# A nanobody interface with a bacterial DUF2489 domain-containing protein

The starting design was a nanobody (VHH) that lay against a mostly helical surface of its target, a bacterial DUF2489 domain-containing protein, using all three complementarity-determining regions (CDRs) and part of its framework. All structures and outcomes described here came from computational prediction, with no affinity measured.

Target sequence: MKMRHKEYIEKQRKRAANVAIGMLDGSIHYLEGAIELSSLRFEVGLPEDDKDFLAFTGVASEVDHLPIGAPRQYWSQEALYRHEPEIQQSIRWAKKISLSECKSIVARFNA

Starting nanobody sequence: QVQLVESGGALVQPGGSLRLSCAASGFTGGISSSRWYRQAPGKEREWVAGIYIYDGDISYEDSVEGRFTISRDDARNTVYLQMNSLKPEDTAVYYCAAKQRSPGGKSEMYWGQGTQVTVSS

Backbone model:
């Protein structure tokens, strides 16, 4: 077992809960949040096959060709406009497959 | 080596139908995620329809929903786009795209060469 500093793990768990809350209430773009939860999978002191975080790994993999978050600054306005329908459908799909896992993360780490 | 080859594009009258095919080869474990895009002259490529690998769910761009149907034949490693009630604004080069996840967890997106669909009287 590799021990990370306890305060670091608790910080990452709090970050995961805050991201998940923002995804649920709309203050965080759902796909940006999913990508961040996917990256946090290894930082929260859980087995790497944790089902809640694996759902967001699945979302991140399906949307990694889309201009989401910081990469949007490298895309023309026309390209962003033309990709927006796929982004919106991907949000609907991502919520369909991961909303319960999003709520589970909040319950596990916001208490 | 991964290849995607589209076929079925043609000149067709408004109201007509076409079926596009996208034959895949070189995908170990079959086609993972499948998408159709189109590009009209002077415009950026836009998404039309997709099948998500995670749950097999299907979605469409609003202007084609109810007219276009994406489907997959796993035995033939082929993705289809059935296009009905075609309109002049559907005129474009249609591209098939698919994702394959590499062993390092990184997804790679592969594109076909495109097939021309022209809807005019």
């Amino acid at each position: 077992m590799k021990m990370r500093h306890k305060e670091y793990i608790e910080k990452q768990r709090k970050r995961a809960a805050n991201v998940a809350i923002g995804m649920l209430d709309g203050s965080i773009h759902y796909l940006e949040g999913a990508i961040e939860l996917s990256s946090l999978r290894f930082e929260v002191g859980l087995p790497e096959d944790d089902k809640d975080f694996l759902a967001f790994t699945g979302v991140a993999s399906e949307v990694d060709h889309l201009p989401i978050g910081a990469p949007r600054q490298y895309w023309s306005q026309e390209a962003l406009y033309r990709h927006e329908p796929e982004i919106q459908q991907s949000i609907r799909w991502a919520k369909k497959i991961s909303l319960s896992e999003c709520k589970s993360i909040v319950a596990r780490f916001n208490a | 080596q991964v290849q995607l080859v589209e076929s079925g594009g043609a000149l067709v009258q408004p109201g007509g139908s076409l079926r596009l095919s996208c034959a895949a080869s070189g995908f170990t474990g079959g086609i993972s995620s499948s998408r159709w895009y189109r590009q009209a002259p002077g415009k950026e490529r836009e998404w039309v329809a997709g099948i998500y690998i995670y749950d097999g769910d299907i979605s469409y761009e609003d202007s084609v929903e109810g007219r276009f149907t994406i489907s997959r034949d796993d035995a033939r490693n082929t993705v289809y786009l059935q296009m009905n009630s075609l309109k002049p604004e559907d005129t474009a080069v249609y591209y098939c795209a698919a994702k394959q996840r590499s062993p390092g967890g990184k997804s790679e997106m592969y594109w076909g060469q495109g097939t021309q669909v022209t809807v005019s009287s």

Residues are numbered sequentially along each chain, without an antibody numbering scheme. Nanobody R35 and K99 faced an acidic patch formed by target E62, D64 and E86, alongside H65. In CDR2, Y52, I53, Y54 and D55 together covered target E62, W93 and I97, while D57 paired with target K96. Framework residues, including Y37, E44, E46 and W47, extended the interface along the target from E78 to Q89.

Each candidate carried one mutation in the nanobody and was compared with the current lead, the best design up to that point.

## The acidic patch and the surface around target W93

Mutation of Y to S at position 52 made the modelled interaction much weaker. In the starting design, this CDR2 tyrosine rested against target E62 and W93. The serine candidate could not be placed reliably on the target, possibly because so small a side chain left the space between those residues unfilled.

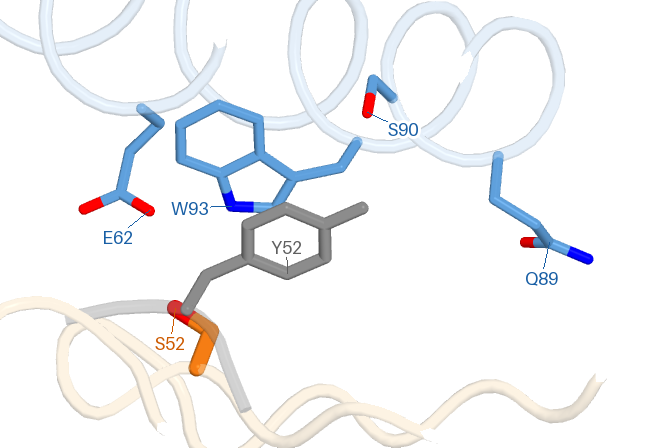
Y to S at position 52, with the old side chain in gray, the new one in orange, and target E62, Q89, S90 and W93 in blue. Only one of the repeated predictions is pictured each time, with dashes for its possible hydrogen bonds; the discussion ignores those that don't recur across predictions.

Changing K to N at position 99, in CDR3, was predicted to be severely damaging. The lysine had formed a salt bridge with target D64 and hydrogen bonds to H65 and the backbone of S61 and E62. Asparagine gave no dependable binding arrangement. Being shorter and neutral, it probably could neither reach the same partners nor offset their negative charge.

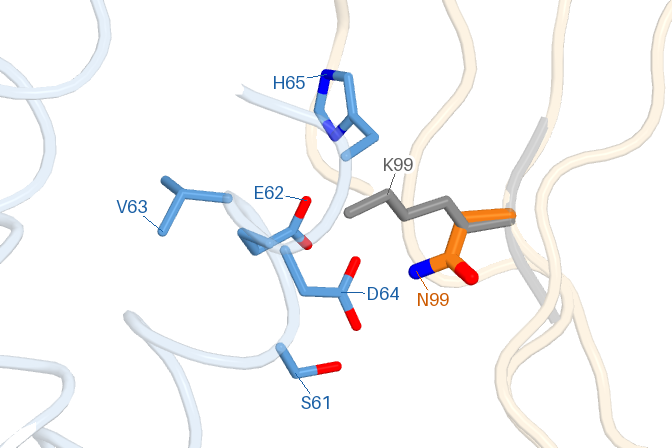
K to N at position 99, overlaid on the earlier pose, with target S61, E62, D64 and H65.

The candidate with Y to R at position 52 also had a far weaker predicted interaction. No trustworthy pose emerged to show what replaced the ring's contacts with target E62 and W93. A positive charge might seem suited to E62, but a flexible, charged side chain was apparently a poor substitute for an aromatic surface.

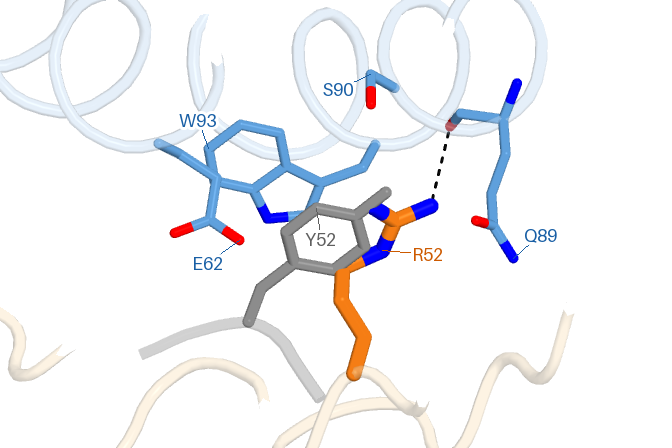
Y to R at position 52, with target E62, Q89, S90 and W93.

Mutation of D to G at position 57 was predicted to be tolerated, with little net change, and was not carried forward. The salt bridge to target K96 disappeared, and glycine made no stable contact of its own. Nanobody D55 came against K96, while S32 and R35 gained hydrogen bonds to target E62 and H65, respectively. These adjustments may have compensated, although nanobody I53 lost its contacts with E62.

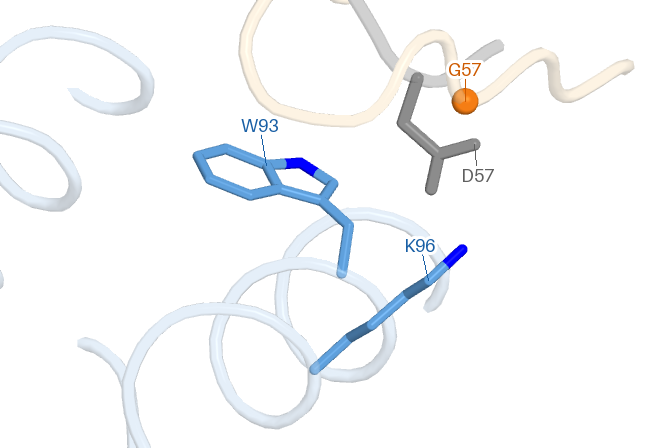
D to G at position 57, with target W93 and K96.

With R to D at position 35, in CDR1, the modelled interaction weakened sharply. Arginine had formed salt bridges with target E62 and E86, donated a hydrogen bond to the E62 backbone and leaned against H65. The aspartate candidate had no well-defined pose, consistent with repulsion from placing a negative charge between glutamates.

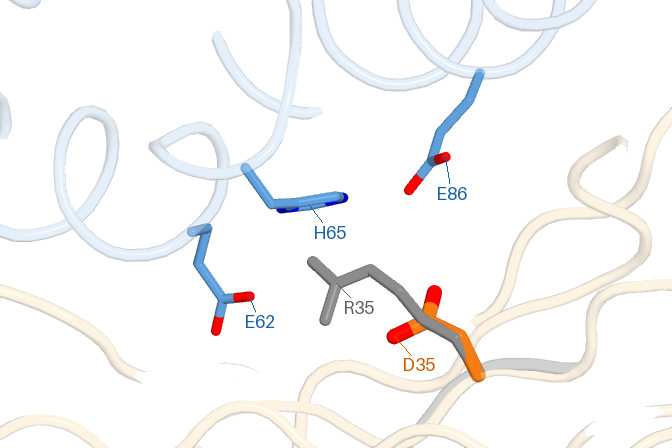
R to D at position 35, overlaid on the earlier pose, with target E62, H65 and E86.

## The CDRs along target S61 to H65 and Q89 to W93

Mutation of R to F at position 101 made the modelled interaction much stronger, and this candidate replaced the starting design as the current lead. The CDR3 arginine had only grazed target T57 and S61, and phenylalanine made similarly slight contact with E62. Elsewhere, nanobody S32 gained a hydrogen bond to E62 and the S107 backbone gained one to target D64, while some contacts of nanobody R35, E44 and I53 were lost. The direct contacts did not explain the size of the effect, which may have reflected a change in how the loop sat.

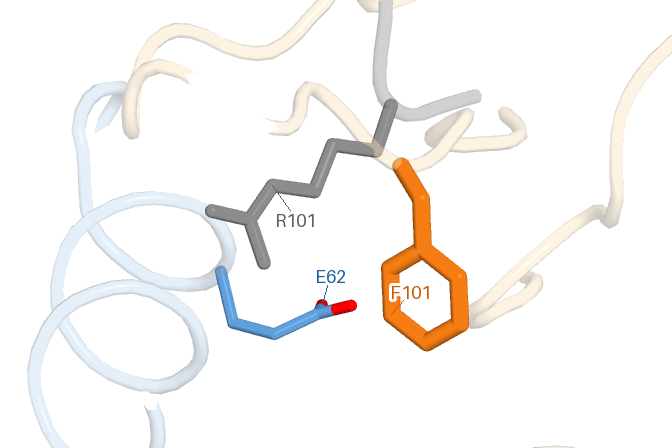
R to F at position 101, with the earlier nanobody overlaid on the new pose beside target E62.

On this F101 background, S to I at position 59 was predicted to be damaging. Both side chains lay against target Q89, so the added bulk brought no new partner, and a salt bridge between nanobody D55 and target K96 in the current lead was lost. The branched side chain may have displaced CDR2 slightly.

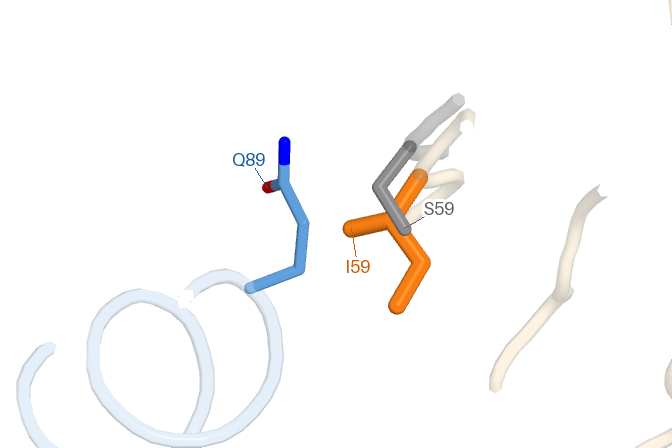
S to I at position 59, with target Q89.

A weaker modelled interaction followed Y to M at position 52. Methionine preserved the contacts with target E62 and W93 and also reached Q89, and new backbone hydrogen bonds appeared elsewhere. However, nanobody R35 lost its hydrogen bond to the E62 backbone, and Y37 and E44 lost close contact with target E86 and R82, respectively. Methionine seemed to fill the site at some cost to the surrounding fit.

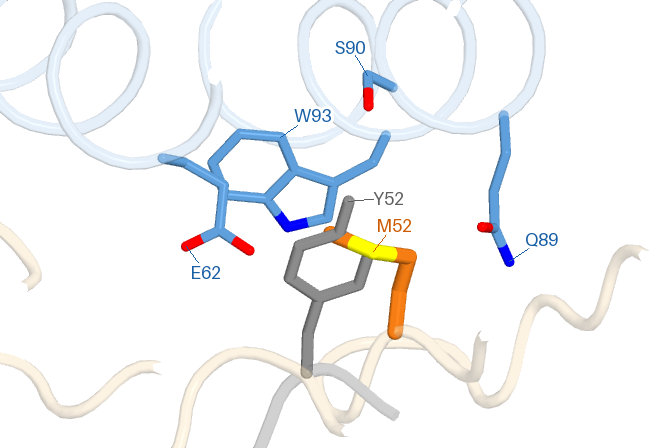
Y to M at position 52, with target E62, Q89, S90 and W93.

Changing K to L at position 99 greatly weakened the predicted interaction. Lysine had engaged target S61, E62, D64 and H65, whereas the leucine candidate could not be positioned with confidence. Leucine offers hydrocarbon surface but no side-chain hydrogen bond donor. Together with the asparagine result, this suggested a need for both the reach and the charge of lysine.

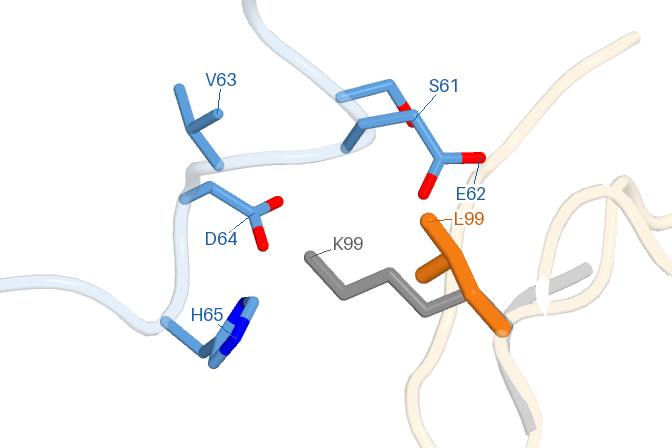
K to L at position 99, overlaid on the earlier pose, with target S61, E62, D64 and H65.

Mutation of R to H at position 35 was predicted to be highly damaging. In place of salt bridges with target E62 and E86, histidine only brushed E86 and Q89. Hydrogen bonds from nanobody Y37 to target H65 and from the S107 backbone to target D64 also disappeared, although Y52 gained one to target S90. Histidine, shorter and mostly uncharged at neutral pH, was probably unable to link the glutamates.

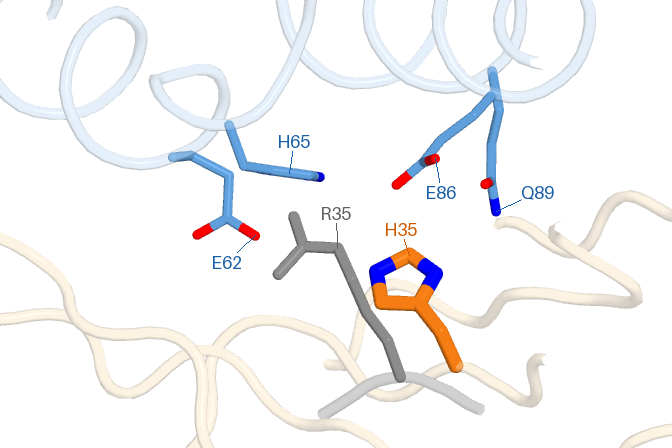
R to H at position 35, with target E62, H65, E86 and Q89.

For G to H at position 105, in CDR3, the computed interaction was much weaker. Glycine had made marginal contact with target T57, A60 and S61, and histidine skimmed only S61. Nanobody D55 also lost its hydrogen bond to target W93. These small changes did not clearly account for the result, but the loop may have depended on the size or backbone freedom of glycine.

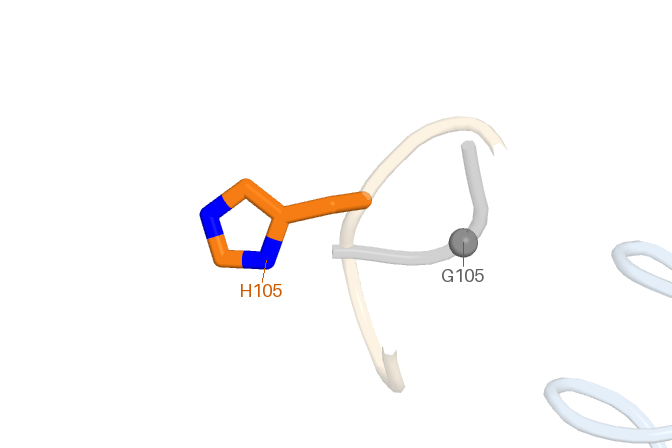
G to H at position 105, with the earlier nanobody overlaid on the new pose and no target residue near enough to draw.

The modelled interaction became far weaker with Y to L at position 52. Leucine touched target Q89 and W93 but lacked the contact with E62 that tyrosine had made. Hydrophobicity alone therefore appeared insufficient. Methionine, the least damaging replacement tried, had kept both E62 and W93, suggesting that spanning them mattered.

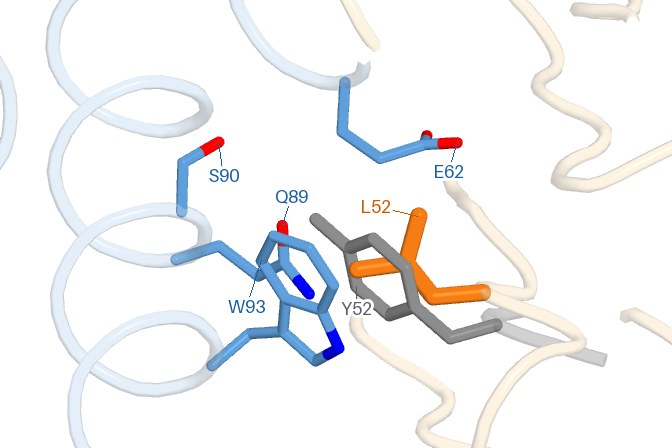
Y to L at position 52, with target E62, Q89, S90 and W93.

## The edge of CDR1 and the CDR2 loop

Mutation of G to F at position 29 was predicted to be advantageous, and the candidate carrying both F29 and F101 became the current lead. Neither residue at this CDR1 position made persistent contact with the target. The only gain was closer contact between framework E46 and target R82, so the contacts offered little explanation and the effect was presumably indirect.

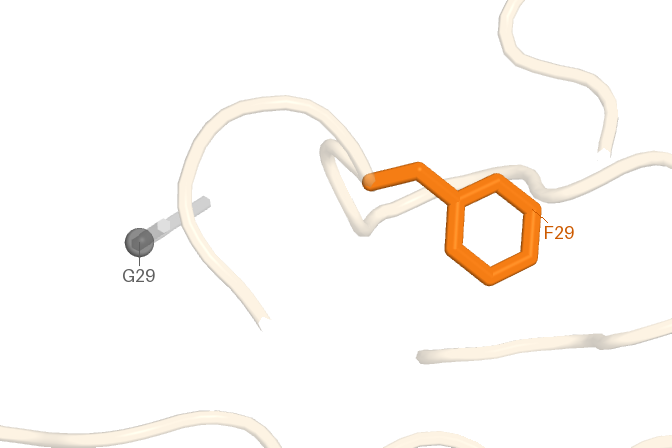
G to F at position 29, with the earlier nanobody overlaid on the new pose and no target residue near enough to draw.

Changing D to M at position 57 left the modelled interaction much weaker. In the current lead, aspartate formed salt bridges with target R92 and K96 and lay against W93. Methionine touched W93 and K96 but could not pair with the charges. Nanobody E44 and E46 also lost packing against target R82, as did Y52 against E62, although R35 gained a hydrogen bond to target H65. Because glycine had been tolerated in the starting design, charge loss alone was an incomplete explanation. The bulk of methionine may have interfered, or the salt bridges may have mattered more in this background.

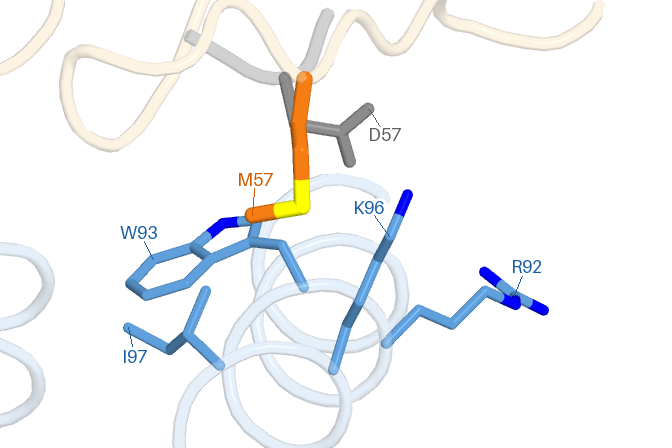
D to M at position 57, with target R92, W93, K96 and I97.

Mutation of I to L at position 53 was predicted to be strongly damaging. Isoleucine had contacted target E62 and W93 while its backbone hydrogen-bonded to E62. Leucine instead met G58, E62 and I97 without that bond. The hydrogen bond from the nanobody G105 backbone to target S61 was also lost, along with the packing of E46 against target R82. As the residues are isomers, the position of the side-chain branch probably affected how the loop was seated.

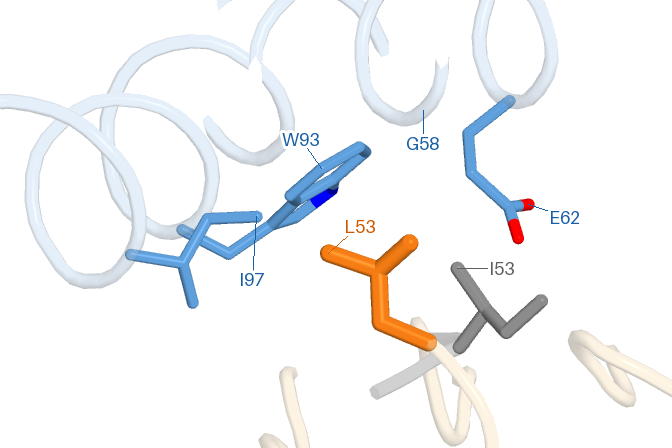
I to L at position 53, with target G58, E62, W93 and I97.

With Y to V at position 54, the modelled interaction was essentially unchanged, and the current lead was retained. Tyrosine had rested against target G58 and I97, whereas valine made only glancing contact with W93, and nanobody G105 lost its backbone hydrogen bond to target S61. This ring appeared to contribute much less than the one at position 52.

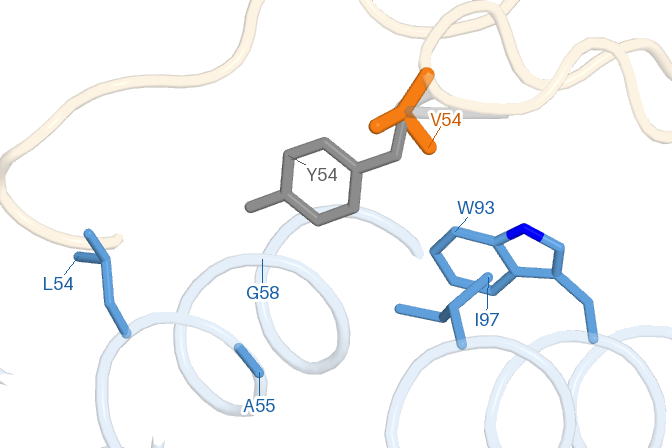
Y to V at position 54, with target L54, A55, G58, W93 and I97.

## The interface as a whole

The best design combined R to F at position 101 with G to F at position 29, and its predicted interaction was much stronger than that of the starting design. In its confidently modelled interface, F101 lay against target S61 and E62, while F29 made no steady contact.

Final nanobody sequence: QVQLVESGGALVQPGGSLRLSCAASGFTFGISSSRWYRQAPGKEREWVAGIYIYDGDISYEDSVEGRFTISRDDARNTVYLQMNSLKPEDTAVYYCAAKQFSPGGKSEMYWGQGTQVTVSS

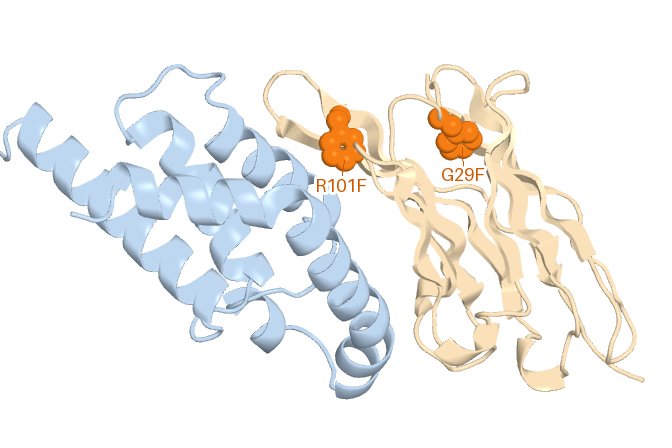
The final complex, with the target in pale blue, the nanobody in pale orange, and the mutated side chains F29 and F101 as orange spheres.

The predictions favored long, positively charged side chains facing the target's acidic patch, with nanobody R35 between E62 and E86 and K99 beside D64 and H65. Across target E62 and W93, they favored the aromatic ring of Y52 and the β-branched shape of I53. Framework Y37, E44, E46 and W47 supplied further contacts but were not varied. Phenylalanine was preferred to the original residues at positions 101 and 29, for reasons the contacts left largely unresolved.

Position 54 tolerated valine, and position 57, which faced target R92 and K96, accepted aspartate or, in the starting background, glycine. The predictions argued against shortening, neutralizing or reversing the charged anchors, replacing Y52 or I53 even with other hydrophobic residues, and introducing the bulkier side chains tried at positions 57, 59 and 105.